The starting design is an antibody Fv, a heavy chain (HC) paired with a light chain (LC), set against a helix and the neighbouring loops of its target. That target is a sugar ABC transporter permease from unclassified Cyanobacteriota, possibly just one domain of it.

The target sequence: MKVTISLNDPDLSDEALQRYVEALVPQVKEVDGVEDATLVPFNQALAVAGMTPKSVGGFLIGAMQAEVNFENIGKLWNFLKDRLANKSLEAAFEAPDGRKFTGKANNQEDFEFLMQQAEEFFKA

The starting design: VH: QVQLVQSGAELKKPGASVKLSCKASGYTFTKYIISWVKQATGQGLEWIGEIIPALDDTYYNEKFKGRATLTADKSTSTAYMELRSLRSEDSAVYFCARMGKPTAMDIWGTGTTVTVSS VL: DIQMTQSPSSLSASVGDRVTITCKASDHIYDYLAWYQQKPGQAPRLLISGGNKLHTGVPSRFSGSGTGKDYTLTISSLQPEDFATYYCQQLYGISVTFGGGTKVEIK

Here is the predicted structure of the unmutated complex.
Amino acid sequence: MKVTISLNDPDLSDEALQRYVEALVPQVKEVDGVEDATLVPFNQALAVAGMTPKSVGGFLIGAMQAEVNFENIGKLWNFLKDRLANKSLEAAFEAPDGRKFTGKANNQEDFEFLMQQAEEFFKA
Amino acid sequence: QVQLVQSGAELKKPGASVKLSCKASGYTFTKYIISWVKQATGQGLEWIGEIIPALDDTYYNEKFKGRATLTADKSTSTAYMELRSLRSEDSAVYFCARMGKPTAMDIWGTGTTVTVSS
Amino acid sequence: DIQMTQSPSSLSASVGDRVTITCKASDHIYDYLAWYQQKPGQAPRLLISGGNKLHTGVPSRFSGSGTGKDYTLTISSLQPEDFATYYCQQLYGISVTFGGGTKVEIK
Repeated sequence: MKVTISLNDPDLSDEALQRYVEALVPQVKEVDGVEDATLVPFNQALAVAGMTPKSVGGFLIGAMQAEVNFENIGKLWNFLKDRLANKSLEAAFEAPDGRKFTGKANNQEDFEFLMQQAEEFFKA
Repeated sequence: QVQLVQSGAELKKPGASVKLSCKASGYTFTKYIISWVKQATGQGLEWIGEIIPALDDTYYNEKFKGRATLTADKSTSTAYMELRSLRSEDSAVYFCARMGKPTAMDIWGTGTTVTVSS
Repeated sequence: DIQMTQSPSSLSASVGDRVTITCKASDHIYDYLAWYQQKPGQAPRLLISGGNKLHTGVPSRFSGSGTGKDYTLTISSLQPEDFATYYCQQLYGISVTFGGGTKVEIK
């Protein structure tokens, strides 16, 4: 499963937000059950409602992408939740069969609800 | 006008500490990264580290970890760099710079000369 | 850390010459590259961001090119005020690194 997260923080410049995300990517790679994590290539940017396409070096600003089994996505979120505190986000999930689910979250409670809805969407 | 104003020259003895200031004006201080860069006389540029004031997040060049401390005062829009256990090799001009462009330091301070001599 | 190898370390040229300065990164930096000009006794000045984006107020005789690991700053027609040292800088790695500098002297 591919998970794409796009962060927004009105208290940060694009540069500060991008440096923050760049520092997270190698840490996400080390989360149990995550097979890979990268910045999001601009030419592979997901069509998520409300995403604003800005790029540097061919990468979407404020975004990261992880390859993870759905069974392990809870471990990814447990790692990220405190590190994403007070940031809003948009998330896109793409199953190997091409089914897609997207949503927005403005805090940790919204994010846990988004996770729950994603799980129900991908049941089978 | 966007500018970074740095504190005046410092003369120190080996083993002392120095705390340099970098006051921002003309923009929202907390939104942007402040980086610190060292330049010894006749030498190139060396990155010390950076701070994201809104998050109080810091990242350091490994060479300076344990000796450099970066802080920011959001109420005065001022970034600080403290360098401890000074040696003669620390004699340099120290710049602060804002990262206001992707991949670039777009506004630089005037620099503070630190001289470490016995 | 990503190392930046800048060349040449110095050069001499005449007014009107085309000047080329190169930087090679030890790993791919994906256009996370800036070029700076520094005159004696002054702070560096941003010329180019993102590998090829001309900074506001910089004369159009300056241009940046390259991708991946290999980047070039070009001055299409050297002027007397272009006497300076030039630095490249990468920001893709967690640590920021600069090239060693290129001193441009005018004959």

Every structure and every change in binding here is a computer prediction, and none has been observed in an experiment. Numbering runs sequentially along each chain, with no antibody scheme. Binder residues carry HC or LC, and the rest belong to the target.

On the helix, target R19 forms a salt bridge with HC E50, lies against HC I33 and LC L91, and hydrogen bonds to the backbone of LC G93 and LC I94. To one side, HC K31 hydrogen bonds with S13, while HC L55 rests against L12 and Y20. To the other, LC Y30 and LC Y32 meet the target loop that runs from V56 to F59. This design is our current lead, and each mutant is made from, and compared with, the lead of the moment.

We begin in CDR-L1, with Y to I at LC position 32. The tyrosine hydrogen bonds to Q18 and E22 and lies against V56 and G57. Predicted binding is sharply reduced. The mutant cannot be placed on the target with confidence, so we have no new contacts to read. Isoleucine lacks both the hydroxyl and the flat ring, and the tyrosine probably needs them to link the helix to the loop.

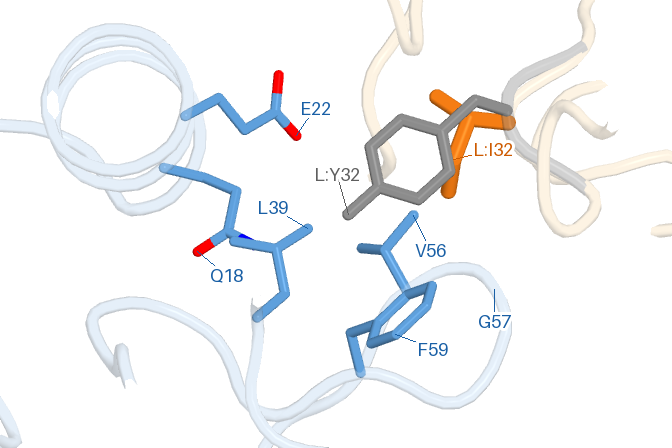
Y to I at LC position 32, overlaid on the earlier pose near target Q18, E22, V56, G57 and F59, with the old side chain gray, the new one orange and the target blue. In every panel, a dashed line is a polar contact in that particular model; the description keeps to bonds found in a majority of the models.

Now take E to Q at HC position 50, the CDR-H2 glutamate that forms the salt bridge with R19. This reduces predicted binding, and the mutant's placement is uncertain. Glutamine is nearly the same size but neutral, which suggests that the negative charge is what R19 needs.

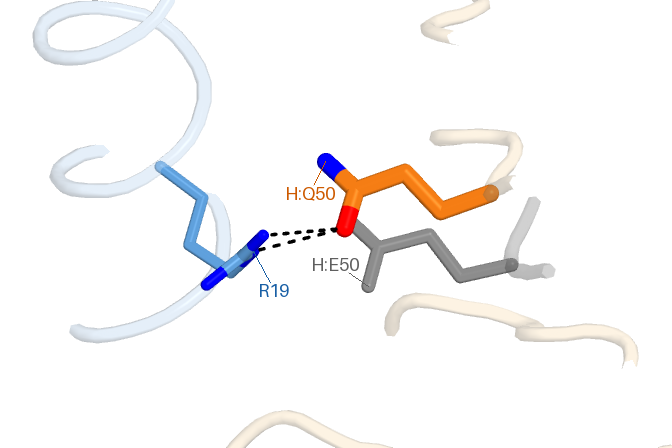
E to Q at HC position 50, with target R19.

Further along CDR-H2 comes D to E at HC position 57, where the aspartate only grazes Y20. Predicted binding is improved. The glutamate lies against Y20 and K87 and forms salt bridges with R83 and K87. The backbone of HC L55 also gains a hydrogen bond to K87, although HC P102 lets go of E15 and V56. An extra methylene seems to bring the charge within easy reach of this basic patch. The mutant becomes the current lead.

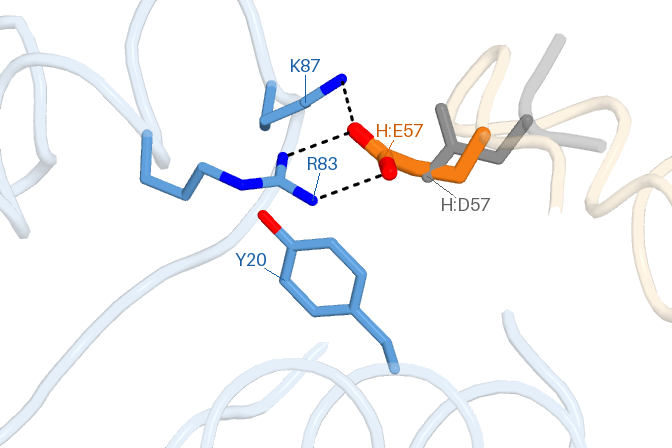
D to E at HC position 57, with target Y20, R83 and K87.

In CDR-H3, we have K to H at HC position 101. The lysine makes only faint contact with E15. Here predicted binding improves. The histidine rests against E15 and hydrogen bonds to it, while HC M99 picks up E15 and LC I94 picks up E22. A lysine might look like the natural partner for a glutamate, but a shorter side chain apparently puts its polar group in a more useful place. We carry this mutation forward.

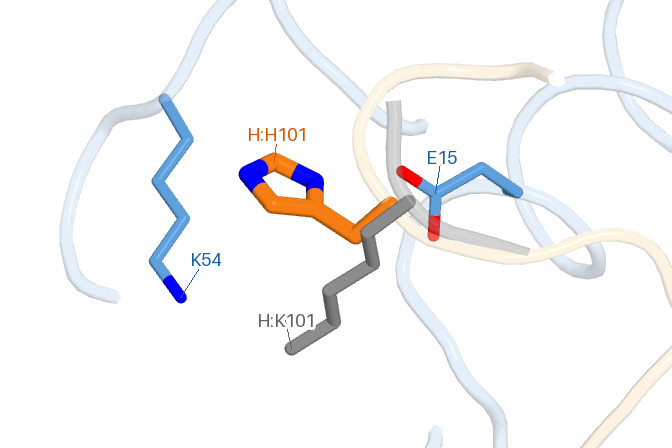
K to H at HC position 101, with target E15 and K54.

In the same loop is M to I at HC position 99, where the methionine now leans on E15. The result is improved predicted binding. Yet the isoleucine hardly reaches E15, and the other changes are mixed. HC I52 and HC Y59 close in on R19 and LC Y32 gains a hydrogen bond to S55, while HC I52 leaves A16, HC T103 leaves E15 and LC I94 leaves E22. The benefit may be indirect, with a stiffer, branched side chain settling the loop. The current lead now carries HC E57, HC H101 and HC I99.

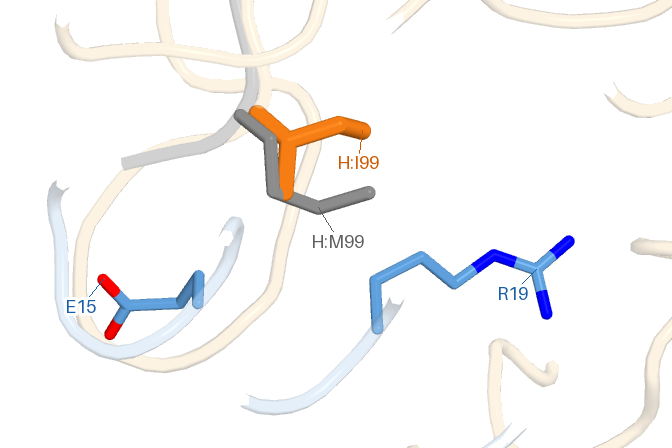
M to I at HC position 99, with target E15 and R19.

We return to HC position 50 with E to N. The glutamate both lies against R19 and pairs with its charge. Predicted binding is greatly reduced. The asparagine keeps no lasting contact with the target. Despite some new contacts elsewhere, LC I94 loses its backbone hydrogen bond to R19, and LC Y32 loses its bonds to E22 and S55. Like glutamine, asparagine is neutral, and it is shorter too, so R19 is probably left without an anchor.

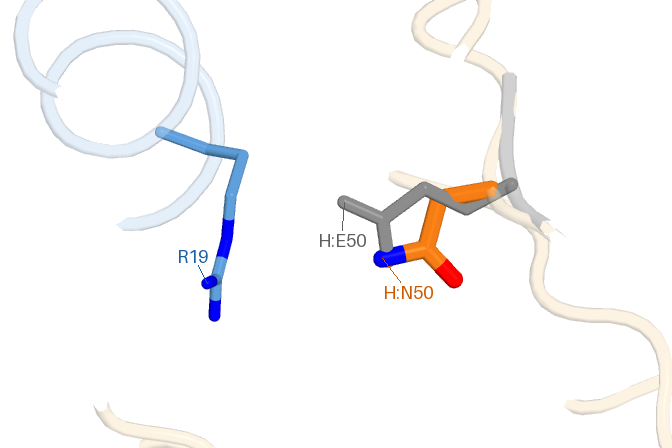
E to N at HC position 50, with target R19.

Next is H to S at HC position 101, replacing the histidine that touches and hydrogen bonds to E15. Predicted binding is essentially unchanged. Serine keeps the hydrogen bond without the ring's broader contact, so a well-placed polar group appears to be enough here. The current lead keeps its histidine.

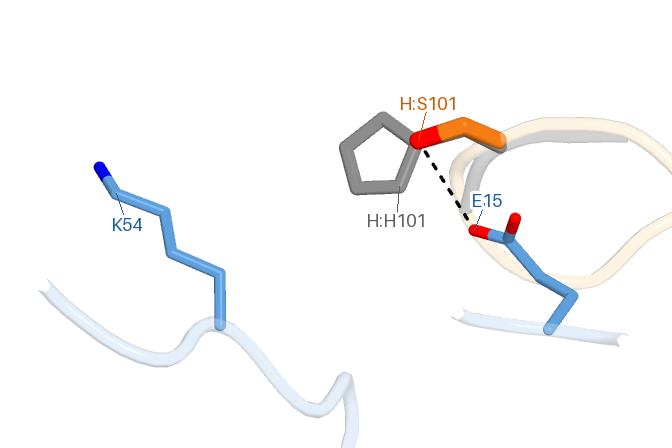
H to S at HC position 101, with target E15 and K54.

What about E to D at HC position 57? The glutamate lies along Y20 and K87 and pairs with R83 and K87. Restoring the aspartate reduces predicted binding. In this background it still makes the salt bridges and touches Y20, but it no longer nestles against K87. HC I52 and HC Y59 also slip off R19, though LC L91 gains a backbone hydrogen bond there. Perhaps the shorter side chain reaches the basic patch only at some cost to the fit nearby. Glutamate stays.

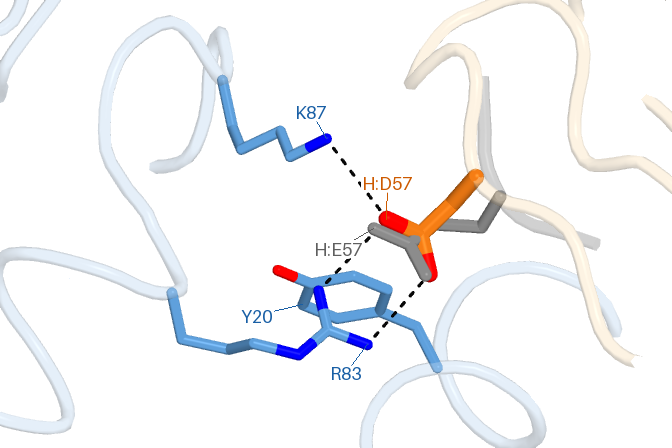
E to D at HC position 57, with target Y20, R83 and K87.

Close by in CDR-H2 is L to D at HC position 55. The leucine sits among L12, Y20 and L89, and its backbone hydrogen bonds to K87. We see a large reduction in predicted binding. The aspartate touches and hydrogen bonds to Y20, but loses both target leucines. The salt bridge from HC E57 to K87 goes too, as do the bonds from LC Y32 to E22 and S55. A charge is likely a poor fit for such a greasy pocket.

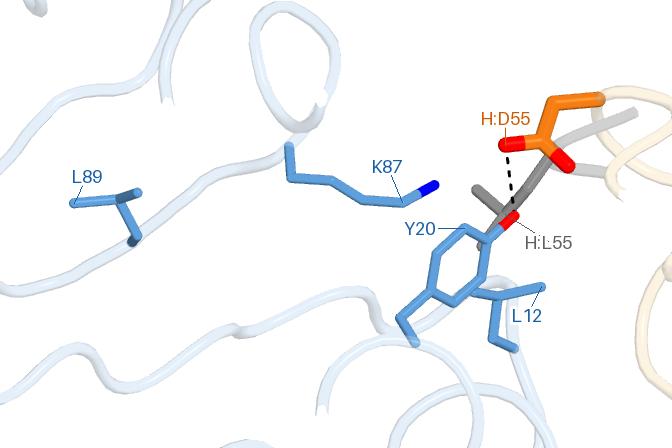
L to D at HC position 55, with target L12, Y20, K87 and L89.

With L to G at HC position 55, the side chain that meets L12, Y20 and L89 is removed altogether. Predicted binding is strongly reduced. Glycine makes no consistent contact, HC I52 shifts from R19 and Y20 to A16, and HC E57 loses its salt bridge with R83. No charge is introduced this time, so the pocket itself seems to need filling.

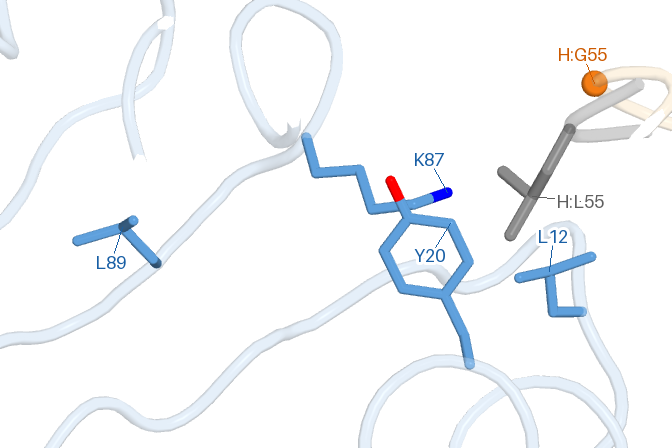
L to G at HC position 55, with target L12, Y20, K87 and L89.

L to N at HC position 55 puts a neutral side chain of similar size in place of the leucine in that pocket. Again, predicted binding is reduced by a wide margin, and no reliable arrangement of the complex emerges. The likely lesson is that size is not enough when the side chain is polar.

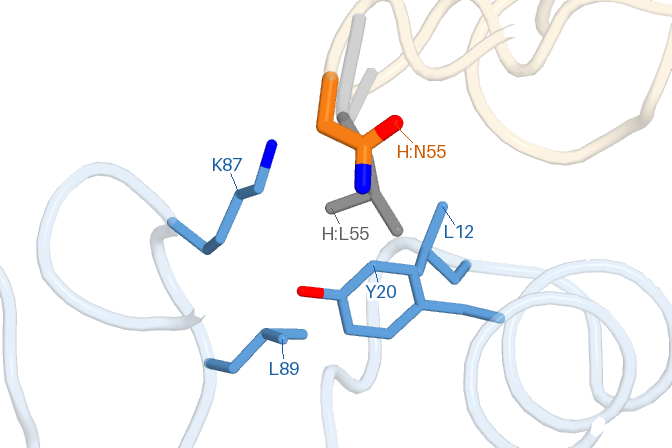
L to N at HC position 55, overlaid on the earlier pose, with target L12, Y20, K87 and L89.

Over in CDR-L3, consider Y to W at LC position 92, where the tyrosine rests against F59. Predicted binding stays about where it was. Tryptophan keeps F59 and also reaches L39, while LC Y32 loses its hydrogen bond to S55. The gain and the loss may offset each other, and either aromatic ring seems acceptable. We keep the tyrosine.

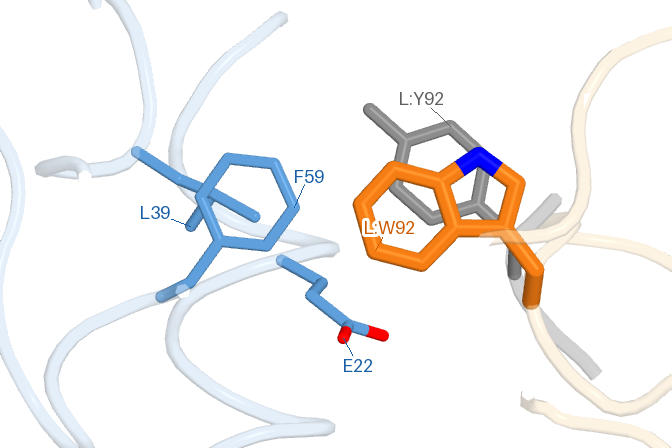
Y to W at LC position 92, with target E22, L39 and F59.

Then comes L to Q at HC position 55, a longer amide in place of the leucine that contacts L12, Y20 and L89. Predicted binding is markedly reduced. Glutamine still touches L12 and hydrogen bonds to K87, but it misses Y20 and L89. HC K31 also eases away from L12 and S13, and HC I52 from R19, though HC P102 regains V56. As with the other replacements here, the likely cost is the lost hydrophobic filling.

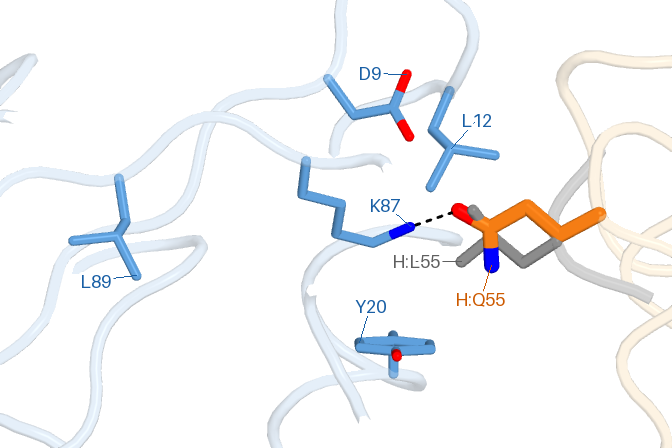
L to Q at HC position 55, with target D9, L12, Y20, K87 and L89.

Staying in CDR-H2, we try I to P at HC position 52. The isoleucine lies against R19 and Y20. The reduction in predicted binding is large, and the mutant finds no dependable position on the target. Proline removes a branched side chain and constrains the backbone, so it may distort the loop that presents HC L55 and HC E57.

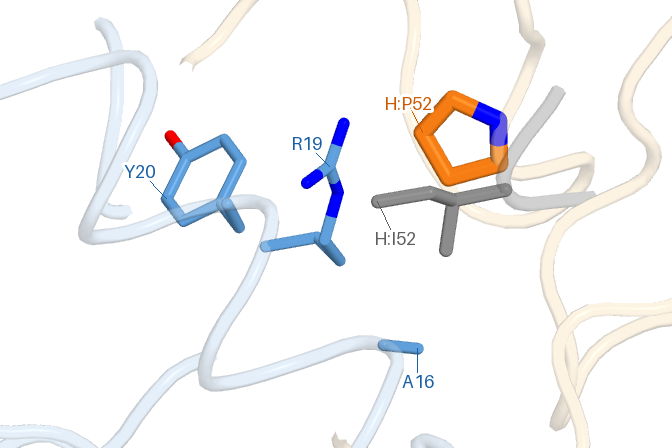
I to P at HC position 52, with target A16, R19 and Y20.

In CDR-H1, the mutation is Y to R at HC position 32, where the tyrosine touches S13. There is no appreciable change in predicted binding. Arginine keeps that contact and adds a salt bridge with E15, while HC K31 trades its close contact with S13 for D11, and HC I52 gains A16. An exposed salt bridge may earn little more than it costs in lost contact with water. The current lead stands.

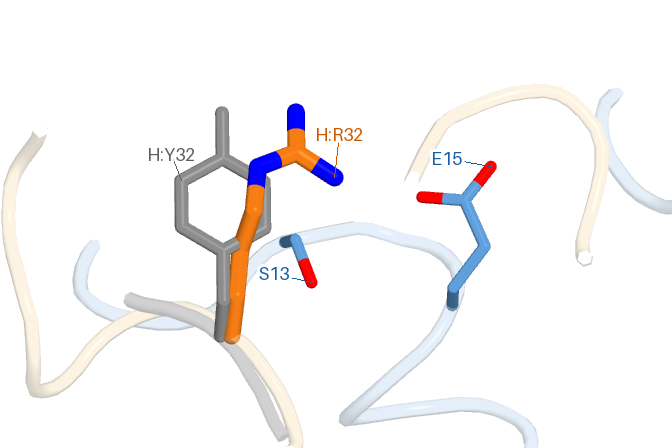
Y to R at HC position 32, with target S13 and E15.

Back in CDR-H3, we have G to K at HC position 100, a glycine that just brushes E15. Predicted binding is severely reduced. The lysine is likewise only in marginal contact with E15, and LC Y32 loses its hydrogen bond to S55. These contacts do not account for so large an effect. The loop may need glycine's flexibility or small size.

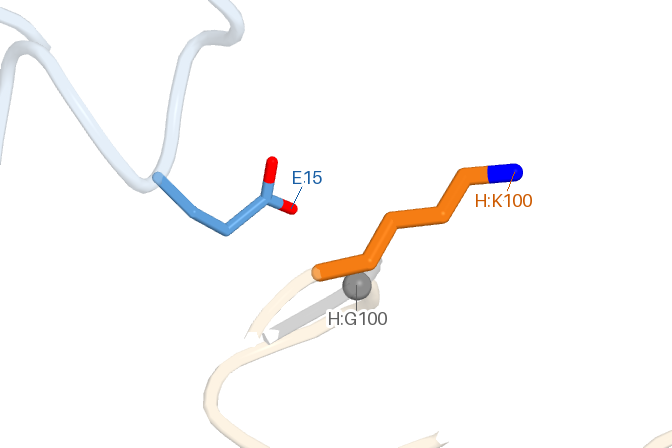
G to K at HC position 100, with target E15.

That leaves the current lead as the best design overall. It carries three HC mutations: D to E at position 57, M to I at position 99 and K to H at position 101. Its predicted binding is greatly improved over the start, and its interface is modelled with confidence.

The final design: VH: QVQLVQSGAELKKPGASVKLSCKASGYTFTKYIISWVKQATGQGLEWIGEIIPALDETYYNEKFKGRATLTADKSTSTAYMELRSLRSEDSAVYFCARIGHPTAMDIWGTGTTVTVSS VL: DIQMTQSPSSLSASVGDRVTITCKASDHIYDYLAWYQQKPGQAPRLLISGGNKLHTGVPSRFSGSGTGKDYTLTISSLQPEDFATYYCQQLYGISVTFGGGTKVEIK

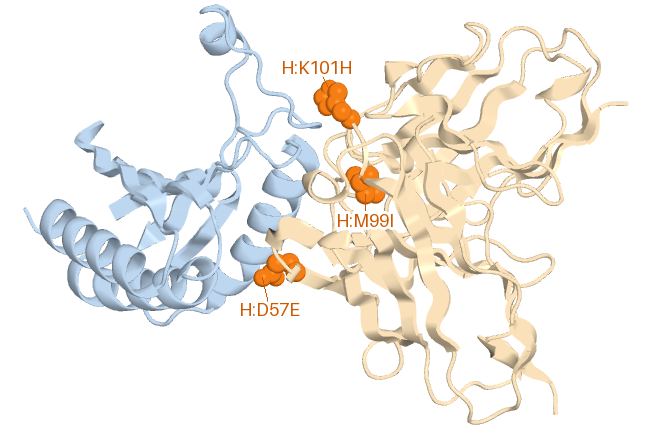
The whole final complex, with the target pale blue, the binder pale orange and the side chains that differ from the start as orange spheres.

So what does this target want from a binder? The predictions favor a negative charge at HC 50 to hold R19, with isoleucine at HC 52 alongside R19 and Y20. They favor hydrophobic leucine at HC 55 to fill the pocket of L12, Y20 and L89, and the longer acid, glutamate, at HC 57 for R83 and K87. Tyrosine at LC 32 links E22 to the loop around S55 and V56. In CDR-H3, they favor isoleucine at HC 99, glycine at HC 100, and histidine or serine at HC 101 to hydrogen bond with E15.

There is some freedom at LC 92, where tyrosine or tryptophan can meet F59, and at HC 32, where tyrosine and arginine fare alike. What the predictions argue against is a neutral amide at HC 50, proline at HC 52, a polar or missing side chain at HC 55, lysine at HC 100, and trading the tyrosine at LC 32 for isoleucine.